# Editing a nanobody against an AlpA family transcriptional regulator

Target, an AlpA family transcriptional regulator: MALAFSPIATPTLLRLPGVCAQVGLSKSQIYRLIRAGDFPPPVRLGANSVAWPADQIGMWVHEKISAVRLV

Starting nanobody, with both chains numbered sequentially: QVQLVESGGGVVQAGGSLRLSCAASGSISKIYAEAWYRQAPGNVRRLVAAIRAKGGYTNYEDSVRGRFTISRDNAENTVSLQMNSLKPEDTAIYYCNVQGITQRDPTKTASWGQGTQVTVSS

The predicted pose of the binder on its target:
Amino acid sequence: MALAFSPIATPTLLRLPGVCAQVGLSKSQIYRLIRAGDFPPPVRLGANSVAWPADQIGMWVHEKISAVRLV
Amino acid sequence: QVQLVESGGGVVQAGGSLRLSCAASGSISKIYAEAWYRQAPGNVRRLVAAIRAKGGYTNYEDSVRGRFTISRDNAENTVSLQMNSLKPEDTAIYYCNVQGITQRDPTKTASWGQGTQVTVSS
């Protein structure tokens, strides 16, 4: 039950500062990648509020680490 | 803007196999990834498997790794989930998901199918 172990009531969603810290990129770099289809798009929490599922951020990071080893 | 239609669900005995398919129609400007999620009774919807539009990189939740395979057929514009060695714990509604964006609102490009039931009896 690995996904049941995920913190459903906790930081399964990251706000932009947490995303920036986790991936080592600036806000503008992240949004440029989103527009290019190269970064997970956020989900809307409200009219002016978005967040990223933490598992999607983790998968993106894993993909990038794997691609570096193969190049 | 994108319509997703799942198929391939059903009832199967433990140890059996099913193949889910998701056909996409319509247009989406930039696809990031396609995925299968599932929701078991009384639980939240969880990621099962994902495949990146660029490069074809895949990710799986731990409990399905080695048993499930996600794949994409670009010619048919479909994404599939081959499910082998099914267990009663795999019983859930399975949803197809496409993540992509437009320039106006990146949160509006995510699309979901209506779901297909998978039931694994022991």

All structures and binding effects here are model predictions, and experiments might show something different.

## Design 1: Arg52Lys and Asn59His

Predicted binding was about the same after the CDR2 edits Arg52Lys and Asn59His. Although the pose shifted, lysine kept the salt bridge to target Glu63, and histidine lay against target Met59 as asparagine had. The starting nanobody remained the current lead.

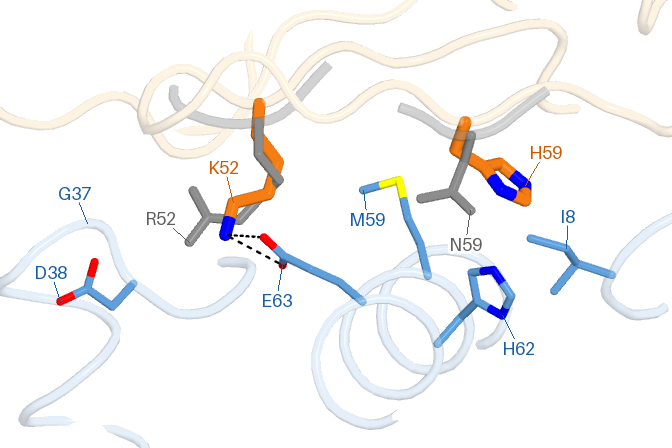
Arg52Lys and Asn59His near target Met59 and Glu63, with old side chains gray, new ones orange and target residues blue. Dashes in these pictures mark polar contacts in a single prediction; a bond that most other predictions lack is treated as absent in the text.

## Design 2: Ile31Ser and Tyr57Ser

Together, Ile31Ser in CDR1 and Tyr57Ser in CDR2 were predicted to weaken binding. Ile31 had only grazed target Gly37, while Tyr57 had rested on target Glu63. The variant could not be placed reliably, and neither edit could be blamed alone.

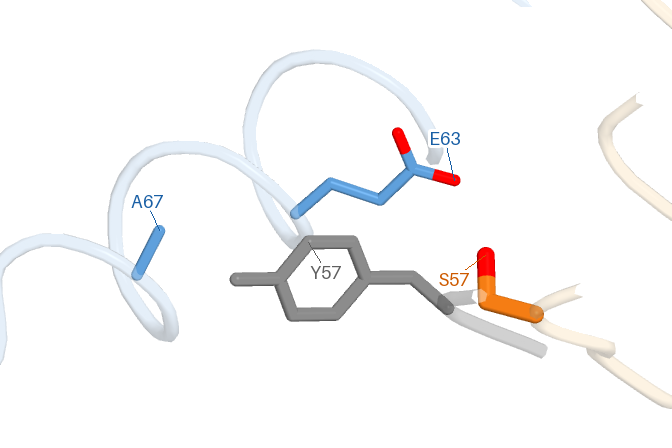
Tyr57Ser beside target Glu63 and Ala67.

## Design 3: Tyr32Val

With Tyr32Val in CDR1, predicted binding was weaker. The tyrosine had covered the target's loop from Asp38 to Pro41, along with Trp60. Aromatic rings pack well against prolines, and valine was probably too small to substitute, though its binding position was uncertain.

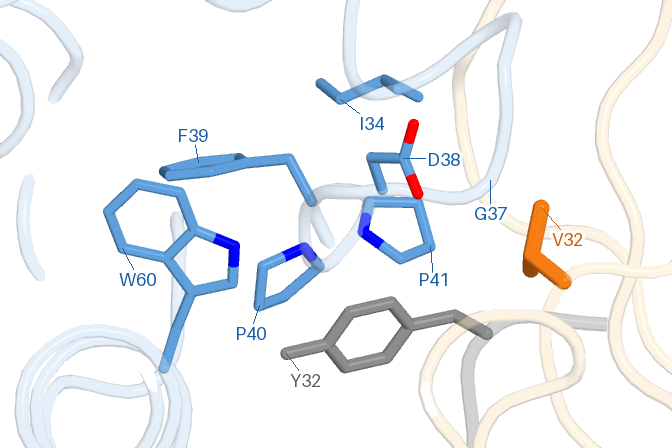
Tyr32Val beside target Asp38, Phe39, Pro40, Pro41 and Trp60.

## Design 4: Lys30Arg and Pro106Leu

Lys30Arg in CDR1 and Pro106Leu in CDR3 made predicted binding much stronger. Lys30 had leaned on target Ala36, whereas arginine hydrogen-bonded to the backbone of target Arg35. Pro106 had hardly reached the target, but leucine packed against that same helical arginine.

The pose also moved. Binder Tyr57 gained a hydrogen bond to target His62, binder Lys108 met target Pro41, and binder Tyr32 traded target Asp38 and Trp60 for Gly37. Both edits were carried forward as the current lead, their separate shares unresolved.

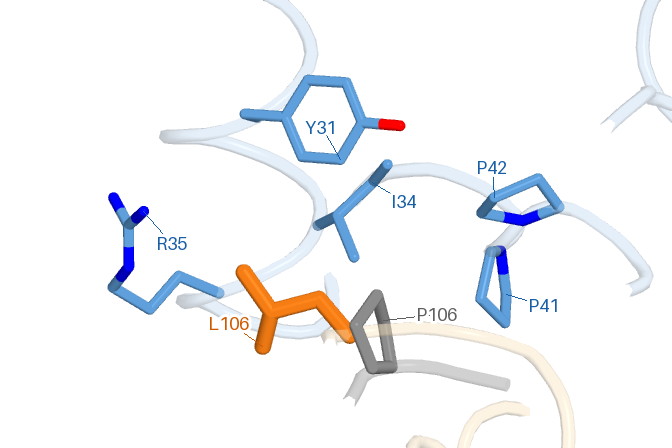
Pro106Leu near target Tyr31, Ile34, Arg35, Pro41 and Pro42.

## Design 5: Tyr57Arg

Tyr57Arg was predicted to weaken binding greatly. Tyrosine had hydrogen-bonded to His62 and lain along Glu63 and Ser66 on a target helix. In a shifted pose, arginine retained only the Glu63 contact. The ring and hydroxyl apparently suited this surface better than a positive charge, despite the nearby acid.

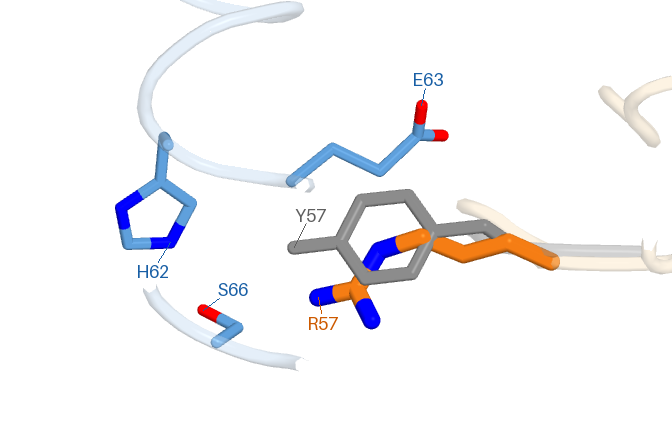
Tyr57Arg beside target His62, Glu63 and Ser66.

## Design 6: Lys54Asp and Gln99Phe

Predicted binding was far weaker with Lys54Asp in CDR2 and Gln99Phe in CDR3. Lys54 had formed a salt bridge with target Asp38, and Gln99 a hydrogen bond with target Gln56. No dependable pose emerged. Repulsion between the aspartates was a plausible cause, but the bulky phenylalanine could also have contributed.

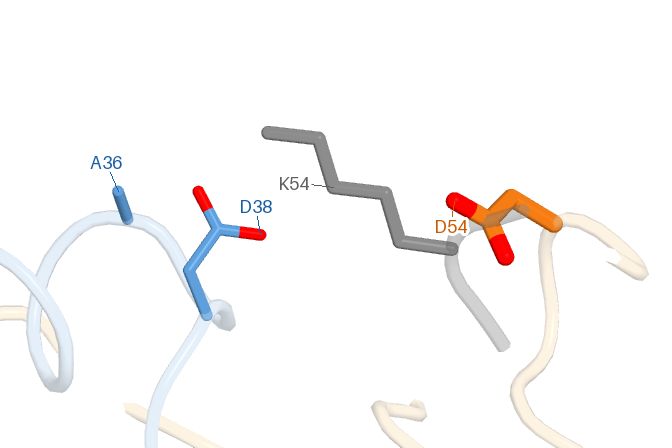
Lys54Asp near target Ala36 and Asp38, with the variant laid onto the earlier design's pose.

## Design 7: Gln99Thr

Gln99Thr was predicted to strengthen binding, and this design became the current lead. Threonine made no lasting target contact, and the hydrogen bonds from binder Gln99 and Lys108 to target Gln56 both disappeared. The contacts did not explain the gain, but those bonds seemed dispensable.

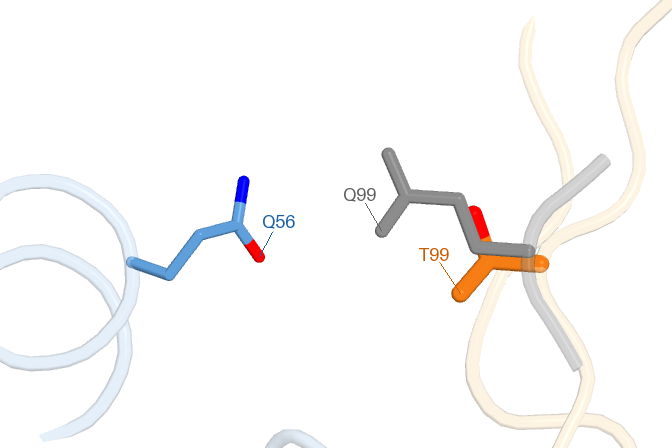
Gln99Thr near target Gln56.

## Design 8: Arg52Asn and Thr107Arg

Combining Arg52Asn with Thr107Arg in CDR3 left predicted binding much weaker. Arg52 had linked the backbone of target Gly37 with a salt bridge to target Glu63. Thr107 had only brushed the target, near Arg44, where another arginine might be repelled. The variant's placement was too uncertain to check this.

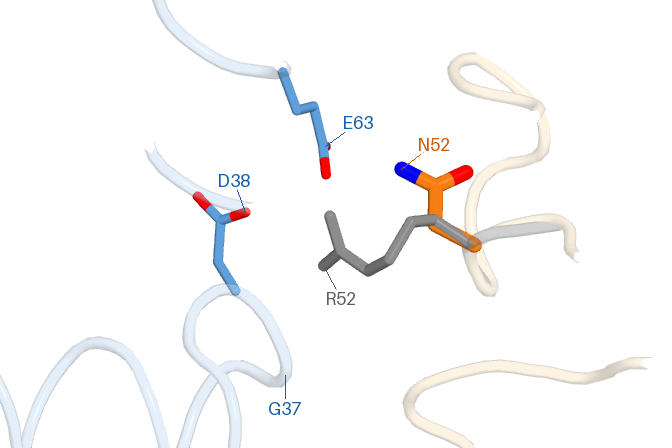
Arg52Asn near target Gly37, Asp38 and Glu63, with the variant laid onto the earlier design's pose.

## Design 9: Arg52Asn

On its own, Arg52Asn was predicted to weaken binding. The shorter, neutral asparagine hydrogen-bonded to target Glu63 but lost the salt bridge and the bond to target Gly37. The decline was milder than in design 8, suggesting that Thr107Arg had added to the damage there.

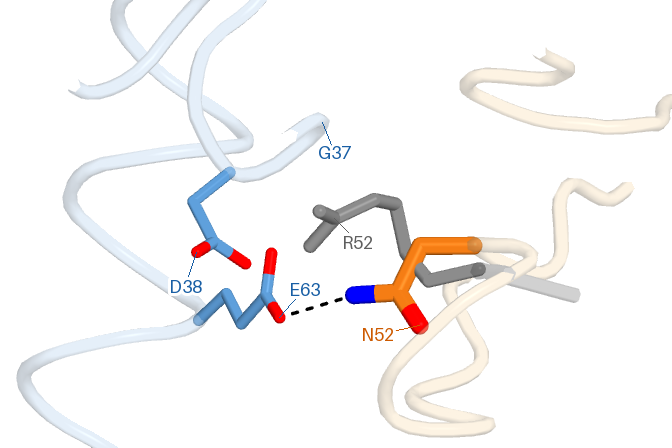
Arg52Asn beside target Gly37, Asp38 and Glu63.

## Design 10: Arg52Trp

Arg52Trp gave far weaker predicted binding. Tryptophan packed against target Met59 and Glu63, and binder Lys108 regained its bond to target Gln56. These contacts apparently could not make up for arginine's charge pairing and backbone hydrogen bond.

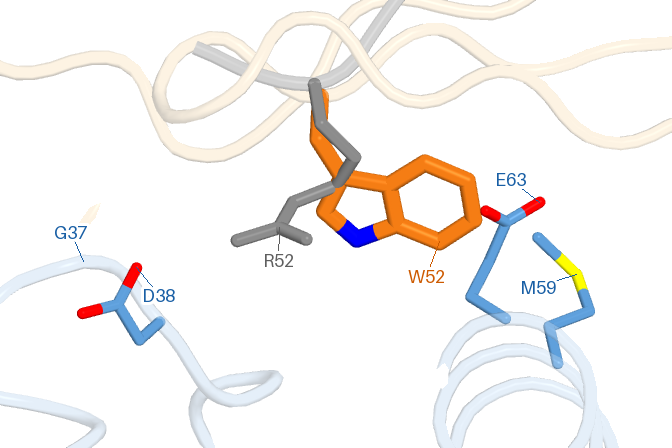
Arg52Trp among target Gly37, Asp38, Met59 and Glu63.

## Design 11: Ile101Leu

Predicted binding was weaker after Ile101Leu in CDR3, although both side chains touched target Ile34 and Pro41. Nearby, binder Leu106 lost target Tyr31 while binder Thr107 gained target Arg44. Moving the side chain's branch point may have disturbed how the loop sat.

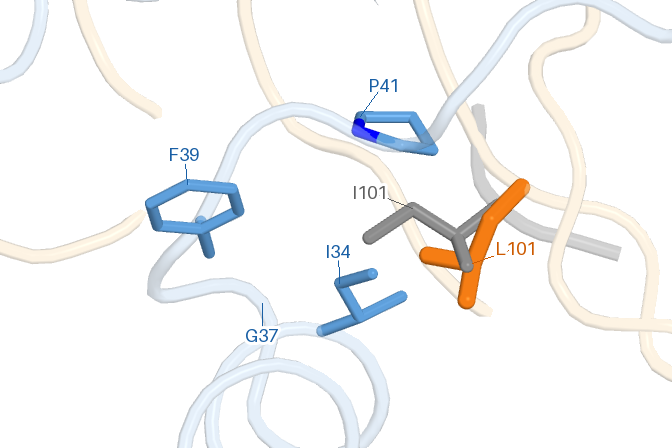
Ile101Leu near target Ile34, Gly37, Phe39 and Pro41.

## Design 12: Lys108Ala

Lys108Ala in CDR3 made predicted binding stronger and was carried into the current lead. Alanine preserved both the packing against target Pro41 and Val43 and the backbone-to-backbone hydrogen bond with target Pro42. Elsewhere, binder Tyr57 picked up target Ser66. Lysine's long, charged side chain was seemingly unnecessary, and may have been costly to hold beside these nonpolar residues.

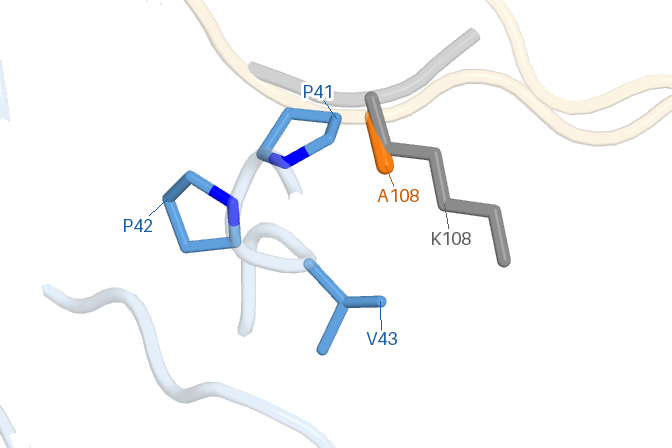
Lys108Ala against target Pro41, Pro42 and Val43.

## Design 13: Arg30Lys and Lys54Arg

Arg30Lys with Lys54Arg left predicted binding essentially unchanged, and the current lead stood. Lys30 lost the hydrogen bond to target Arg35. Arg54 reproduced lysine's salt bridge to target Asp38 and its bond to the backbone of target Ala36, suggesting that either basic residue could serve.

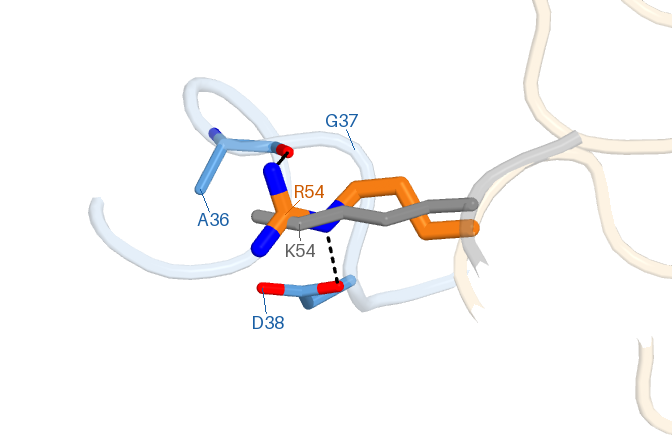
Lys54Arg beside target Ala36, Gly37 and Asp38.

## Design 14: Arg52His

Arg52His was predicted to weaken binding. Histidine, usually uncharged, offered target Glu63 a hydrogen bond in place of the salt bridge and missed target Gly37. Binder Tyr57 also lost its packing on target Glu63 and Ser66, and binder Leu106 left target Tyr31. Of the replacements at position 52, only the long, positive lysine had held level, albeit alongside another edit.

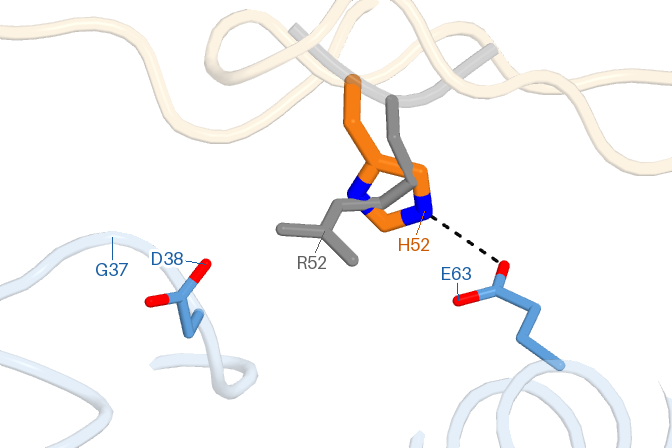
Arg52His near target Gly37, Asp38 and Glu63.

## Design 15: Gly100Asn

Gly100Asn in CDR3 made little difference to predicted binding and was not kept. Like glycine, asparagine merely skimmed target Pro41, while binder Ala108 lost its contact with target Val43. The added side chain appeared to find no useful partner.

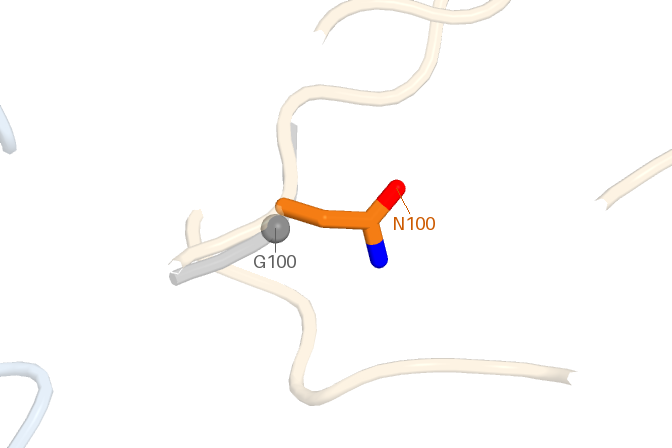
Gly100Asn, with no target residue close enough to be drawn.

## Design 16: Arg30Lys

With Arg30Lys alone, predicted binding stayed about level, so the current lead was retained. Lysine gave up the bond to the backbone of target Arg35, and binder Tyr57 slipped off target Ser66. This tolerance pointed to Pro106Leu as the likelier source of the gain in design 4, although other edits had accumulated since.

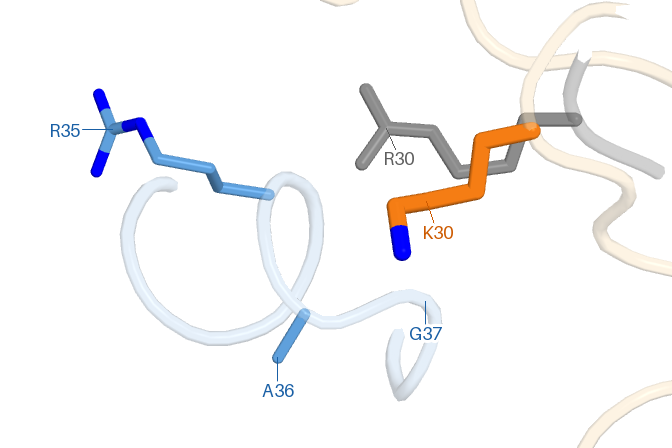
Arg30Lys near target Arg35, Ala36 and Gly37.

## The final design

The best overall was design 12, carrying Lys30Arg, Gln99Thr, Pro106Leu and Lys108Ala. Its interface was modelled with confidence, and its predicted binding was much stronger than the starting nanobody's.

Final sequence: QVQLVESGGGVVQAGGSLRLSCAASGSISRIYAEAWYRQAPGNVRRLVAAIRAKGGYTNYEDSVRGRFTISRDNAENTVSLQMNSLKPEDTAIYYCNVTGITQRDLTATASWGQGTQVTVSS

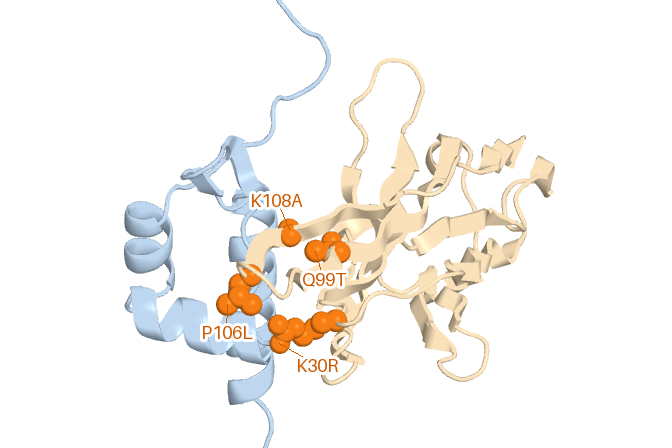
The final complex, with the target pale blue, the binder pale orange and side chains that differ from the start as orange spheres.

## What this target wants from a binder

The predictions favored long, positive side chains at binder positions 52 and 54, facing target Glu63 and Asp38 and donating hydrogen bonds to the nearby backbone. They also favored tyrosine at binder position 32, over the target's Gly37 to Pro41 loop, and at 57, along the helix bearing His62 and Glu63.

In CDR3, the preference was for a close nonpolar fit: binder Ile101 on target Pro41, Leu106 against target Tyr31, Ile34 and Arg35, and a small Ala108 with its backbone paired to target Pro42. Threonine outdid glutamine at binder position 99, while position 30 accepted lysine or arginine. Other modelled contacts, from binder Asp105 to target Arg44 and from framework Val44 and Leu47, went untested.

The predictions argued against neutral residues at binder position 52, valine at 32, arginine at 57 and even leucine at 101. Aspartate at 54, phenylalanine at 99, arginine at 107 and serine at 31 or 57 were also suspect, though each appeared only in a pair of edits.